# Mutations in a minibinder against a Phenylobacterium DUF2218 protein

The target is a DUF2218 domain-containing protein from Phenylobacterium sp.

Target sequence: MRSSSTIVTDHSHLYMAQLCHHFVDGAVAVLRDREGRIAFEAGEVYLRSSPVTLMILAQAPEPEALSVLEQTVEDQLRRLAEREPDLDVEWRRAPQPVDARP

Starting minibinder, 71 residues: STYEKFSDKVEKLYGYVEENPTDKNILKIIFEKFDEAEKLYKEKKISKKEFKDLIHKILEIKFYYEESKNQ

A model of the two together, with the target as the first chain:
Amino acid sequence: MRSSSTIVTDHSHLYMAQLCHHFVDGAVAVLRDREGRIAFEAGEVYLRSSPVTLMILAQAPEPEALSVLEQTVEDQLRRLAEREPDLDVEWRRAPQPVDARP
Amino acid sequence: STYEKFSDKVEKLYGYVEENPTDKNILKIIFEKFDEAEKLYKEKKISKKEFKDLIHKILEIKFYYEESKNQ
């Protein structure tokens, strides 16, 4: 199962780097160029930054595990972005490829 | 509209990836679509809501492609 959030912010690269750094002790985190990946026990999170956007995609095998990833990343992002309390962190769930049937 | 024209390009890219899952240029094209969508948003040619919708679609194509490649 996948879920994504597109967050409009001028601090996207900083937040991506801080998220990856914060989670390195409890997960395997990789940061390269404009991309980041965080491998949690329950699933993984992909990040991409641009000058005006932080893009986050969470992936987990179960809906509850996916919700844990979403909330874990969102909670930390909001702590990092205290000066932007109005960040719009909206998660959109996509159909899984194996479950998508017309 | 600008959104509809770009959304059509994204849908065509999805179809192309379905038919050509091993094409090595697909990631380059995907990253170009991210950049194009951002440019349209910065130029105010698409709304914030339209921009987020396009990014969501492009992200789905990227992960579909990467899943197909990792067979």

The site spans the target's strands and nearby loops, mixing hydrophobic residues such as Y46, M55 and L57 with serines, threonines and several arginines. The binder meets it through helices 2 and 3. All structures and effects described here come from comparing computer predictions, and none is measured. Each trial mutates the working design, meaning the best one so far.

## Trial 1: F34V

Relative to the working design, F34V is predicted to bind worse. In helix 2, the binder's F34 lies against target R48 and M55, whereas valine reaches only M55. Contacts also shift elsewhere, with binder L59 and F63 both leaving target Y46. The ring's bulk may help seat both helices, and F34 stays.

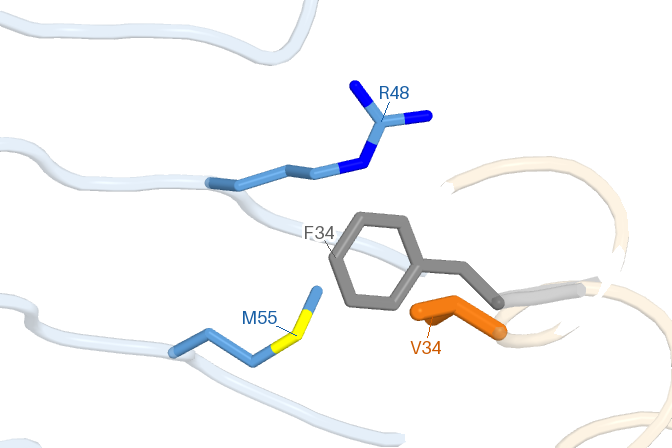
F34V beside target R48 and M55, with the old side chain in gray, the new one in orange and target residues in blue. Dashes in these pictures mark polar contacts in a single prediction; some don't hold up in repeat predictions, and the text doesn't count them.

## Trial 2: E38D

The prediction marks E38D as affinity-reducing. Binder E38, in helix 2, hydrogen-bonds to target S50 and the backbone of V52. Aspartate keeps the charge and the S50 bond but loses the backbone bond, probably because it is one methylene shorter. Glutamate is retained.

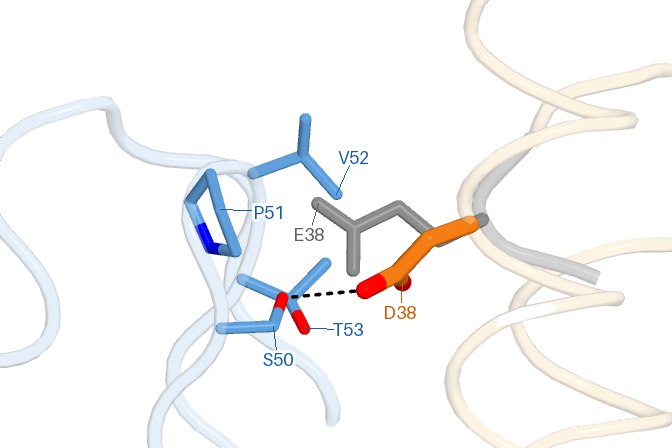
E38D with target S50, P51, V52 and T53.

## Trial 3: Y41L

As a result of Y41L, predicted affinity decreases. The binder's Y41, in helix 2, rests on target V8, while leucine finds no lasting partner. Binder E38 also loses its bond to the target's V52 backbone, so the smaller side chain may loosen this part of the helix. Y41 stays.

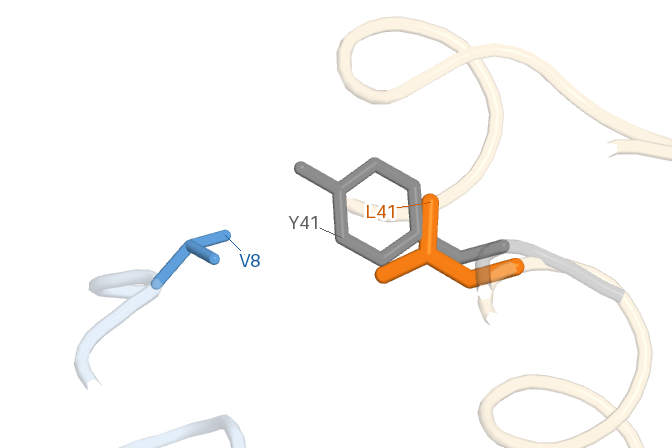
Y41L near target V8.

## Trial 4: H56F

By the model's reckoning, the H56F variant is a stronger binder than the working design. In helix 3, histidine hydrogen-bonds to target S4 and touches R92 and A94. Phenylalanine gives up the bond but extends along target R92, R93 and A94. Better nonpolar packing on this loop seems to outweigh both that loss and the lapse of binder Y41's contact with target V8. H56F is carried forward.

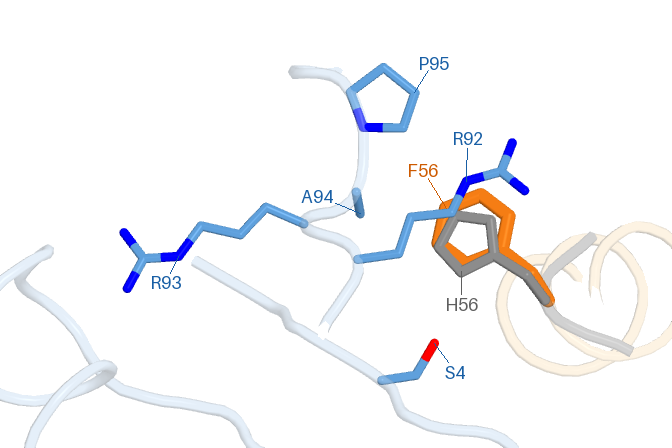
H56F with target S4 and the stretch from R92 to P95.

## Trial 5: F56E

For complex formation, the computed consequence of F56E is a large loss. With the ring gone from target R92, R93 and A94, the binder can no longer be placed reliably. An acid might seem suited to arginines, but their long side chains also offer packing surface, which appears to matter more here. F56 stays.

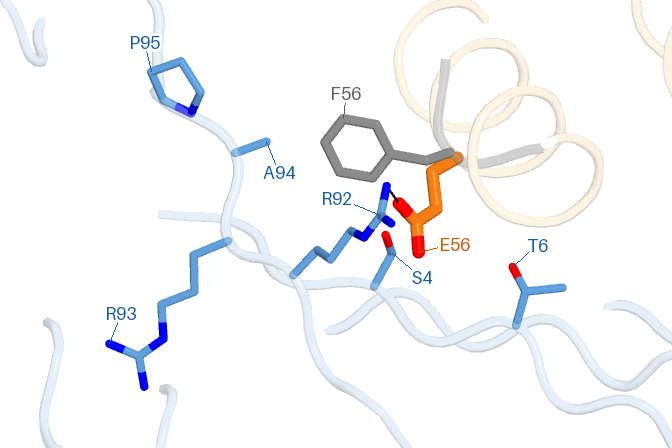
F56E with target S4, T6 and R92 through P95.

## Trial 6: F56N

Compared with the working design, F56N is expected to bind far worse and is dropped. The bound arrangement becomes uncertain, leaving no new contacts to interpret. Asparagine is neutral, which suggests that losing the ring against the target loop is costly even without an added charge.

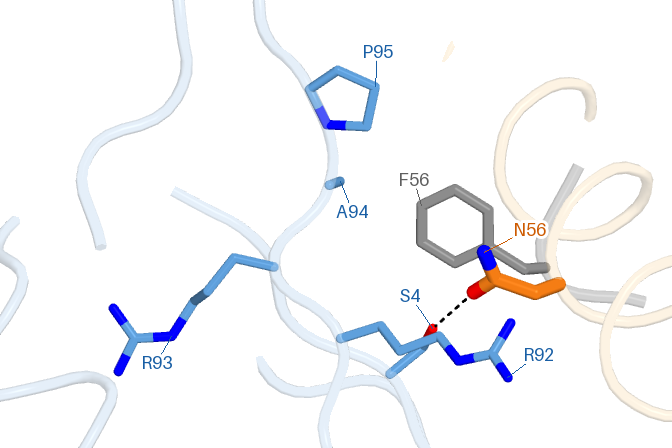
F56N near target S4, R92, R93 and A94.

## Trial 7: K52N

K52N is modelled as strongly affinity-reducing. Binder K52, in helix 3, lies against target T6 and forms a salt bridge with D88. The variant has no dependable bound structure, plausibly because asparagine lacks both the length and the charge for these roles. Lysine is kept.

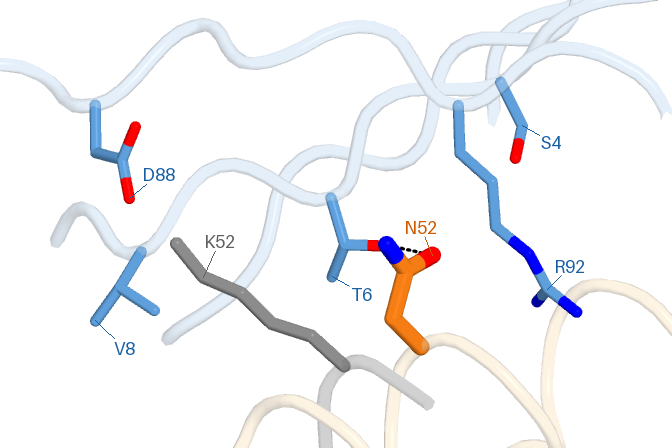
K52N with target S4, T6, V8, D88 and R92.

## Trial 8: F63D

With F63D, computed affinity falls sharply. In the working design, F63 of helix 3 sits against target R2 and Q59. Aspartate could in principle pair with the arginine, yet no trustworthy placement emerges. A small acid probably cannot replace the ring's broad surface, and F63 remains.

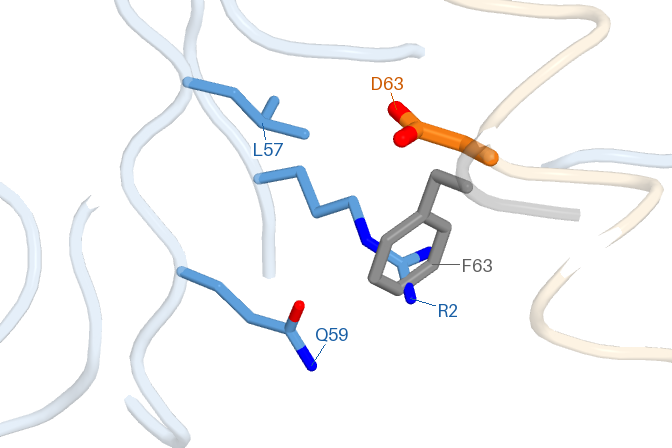
F63D beside target R2, L57 and Q59.

## Trial 9: I55V

By the model's estimate, the I55V variant is about as good a binder as the working design. Either side chain reaches target T6 and M55 from helix 3, so isoleucine's extra carbon appears dispensable. The working design keeps I55.

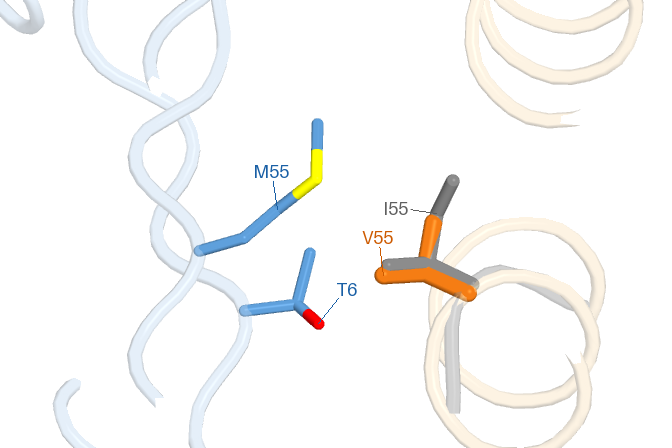
I55V with target T6 and M55.

## Trial 10: F56Y

The predicted effect of F56Y on complex formation is a large loss. Phenylalanine covers target R92, R93 and A94, but tyrosine retains only R92. Binder Y41 and F51 pick up target V8, while binder E38 loses its bond to the target's V52 backbone and binder L59 leaves target Y46. The hydroxyl may fit poorly against the loop and shift the binder. F56 stays.

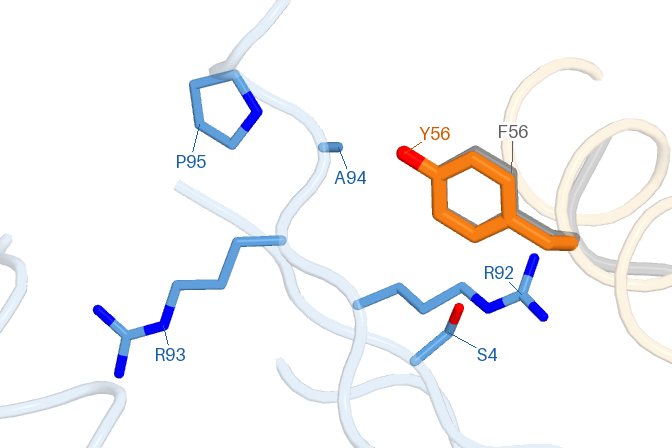
F56Y with target S4 and R92 through P95.

## Trial 11: F31Y

Relative to the working design, F31Y is predicted to bind better. The helix 2 ring still lies against target E35 and R48, and it now hydrogen-bonds to E35 as well. Here the added hydroxyl has an acceptor within reach, which probably explains the gain, even though binder E38 loses its bond to the target's V52 backbone. The working design becomes F31Y/H56F.

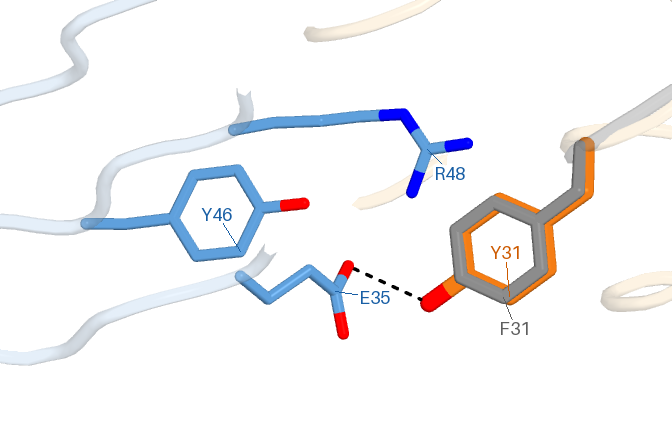
F31Y beside target E35, Y46 and R48.

## Trial 12: K62H

The prediction classes K62H as affinity-reducing. Binder K62, in helix 3, touches target Y46 and sits near the like charge of R37. Histidine removes that pairing and keeps Y46, so the local contacts do not explain the result. Binder F56 does lose target R93, which may contribute. K62 is retained.

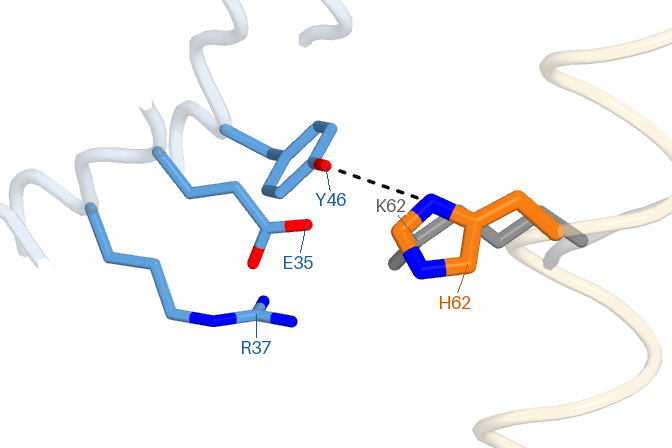
K62H with target E35, R37 and Y46.

## Trial 13: F6L

As a result of F6L, modelled affinity decreases. Binder position 6 is in helix 1, where neither residue makes a persistent contact with the target. An effect on the binder's own fold is possible, but the interface offers no explanation. F6 stays.

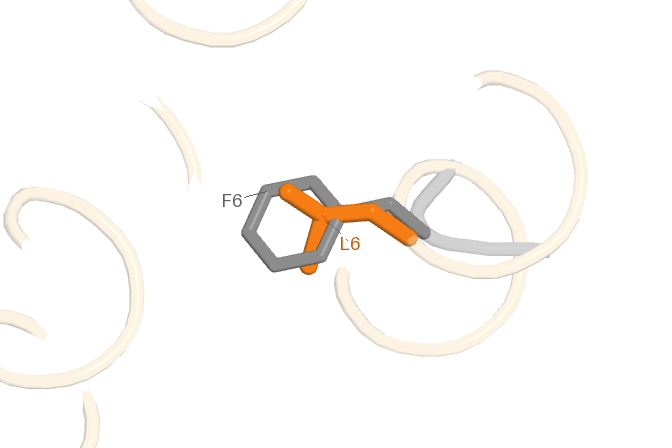
F6L in the binder, with no target residue near enough to be drawn.

## Trial 14: F56Y with Y31 present

By the model's reckoning, the F56Y variant is a far weaker binder than the working design. Phenylalanine touches target R92 and R93 in this comparison, and tyrosine again holds only R92. The repeat suggests that the difficulty lies with the hydroxyl at this position, whichever ring occupies binder position 31. F56 is kept.

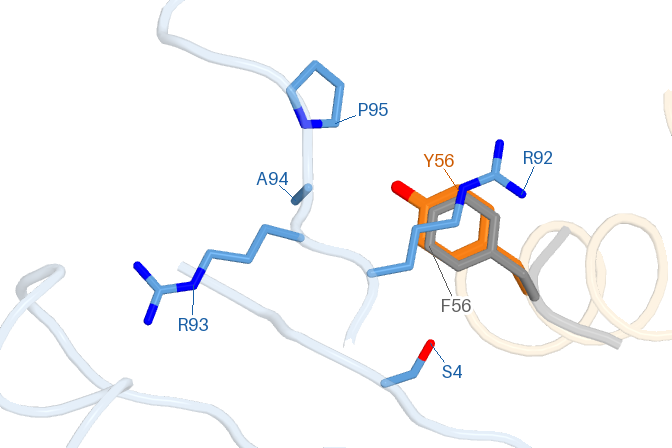
F56Y near target S4, R92, R93, A94 and P95.

## Trial 15: F51H

For complex formation, F51H brings a computed gain. In helix 3, phenylalanine merely rests against target T53, whereas histidine hydrogen-bonds to it. Binder E38 also settles against target S50 and P51 and recovers its bond to the V52 backbone. A smaller, polar ring seems to suit this hydroxyl-bearing patch and may let helix 2 approach more closely. F51H joins the working design.

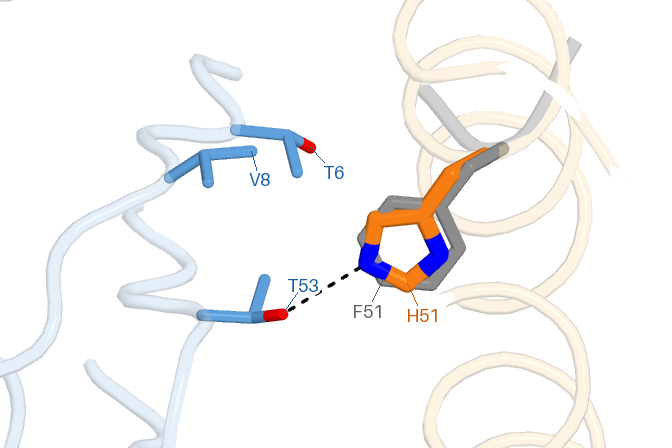
F51H with target T6, V8 and T53.

## Trial 16: E38L

Against the working design, E38L is expected to bind far worse. Binder E38 now hydrogen-bonds to target S50, T53 and the V52 backbone. Leucine's side chain cannot make such bonds and only touches S50, while binder K42 loses target V52. Loss of this polar network is the likely cause, and E38 stays.

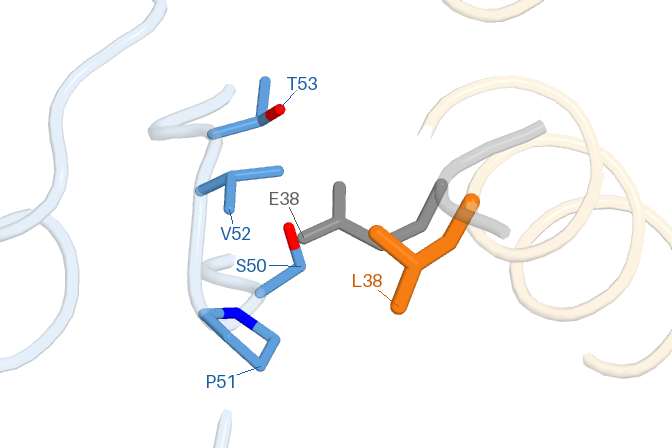
E38L beside target S50, P51, V52 and T53.

## Trial 17: F63I

F63I is predicted to be strongly affinity-reducing. Binder F63 here contacts target R2, Y46 and L57, and with isoleucine the model finds no convincing complex. Taken with F63D, this suggests that the position needs the reach or flat face of a ring, beyond hydrophobicity alone. F63 is retained.

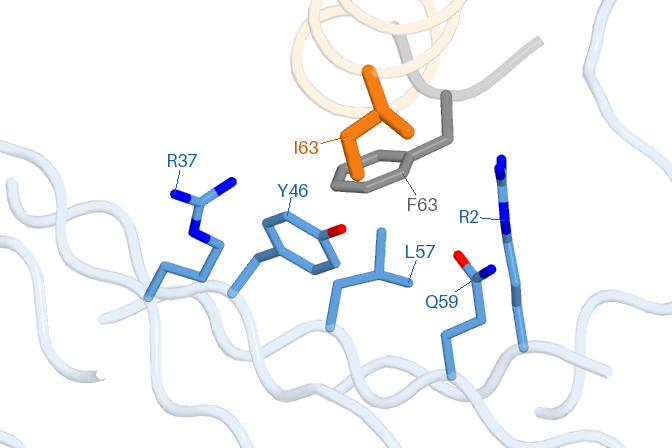
F63I with target R2, R37, Y46, L57 and Q59.

## F31Y/F51H/H56F and what the target favors

The best design overall is F31Y/F51H/H56F. It is predicted to bind far better than the starting design, and its interface is modelled with confidence.

Final sequence: STYEKFSDKVEKLYGYVEENPTDKNILKIIYEKFDEAEKLYKEKKISKKEHKDLIFKILEIKFYYEESKNQ

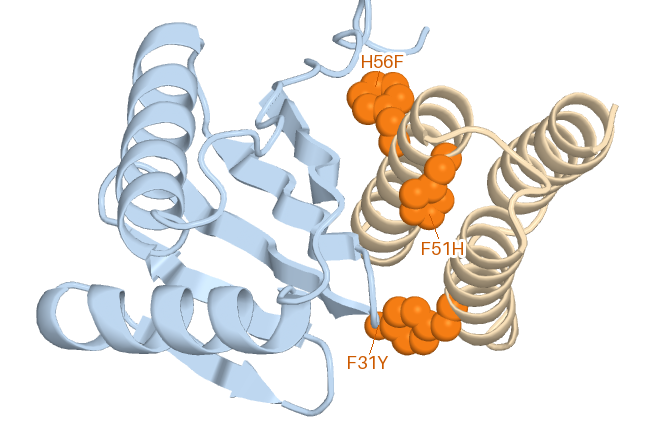
The final complex, with the target in pale blue, the binder in pale orange and the F31Y/F51H/H56F side chains as orange spheres.

On binder helix 3, the predictions favor phenylalanine at 56, against the target's R92–A94 loop, and at 63, against target R2, Y46 and L57. They also favor lysine at 52 to reach target D88, and histidine at 51 to bond with target T53. Binder position 55 accepts isoleucine or valine. The binder's D53, E60, E66 and E67 form salt bridges with target arginines, though no trial tests their value.

On binder helix 2, they favor tyrosine at 31 to bond with target E35, aromatic bulk at 34 and 41, and the full length of glutamate at 38 for the target's S50–T53 segment.

The predictions argue against trading the binder's interface rings for aliphatic or small polar side chains, even acids near arginines, and against tyrosine at 56. Binder K62 and F6 also fare better than the replacements tried, for reasons that remain unclear. Added polarity is favored where it preserves a ring and meets a hydrogen-bonding partner on the target.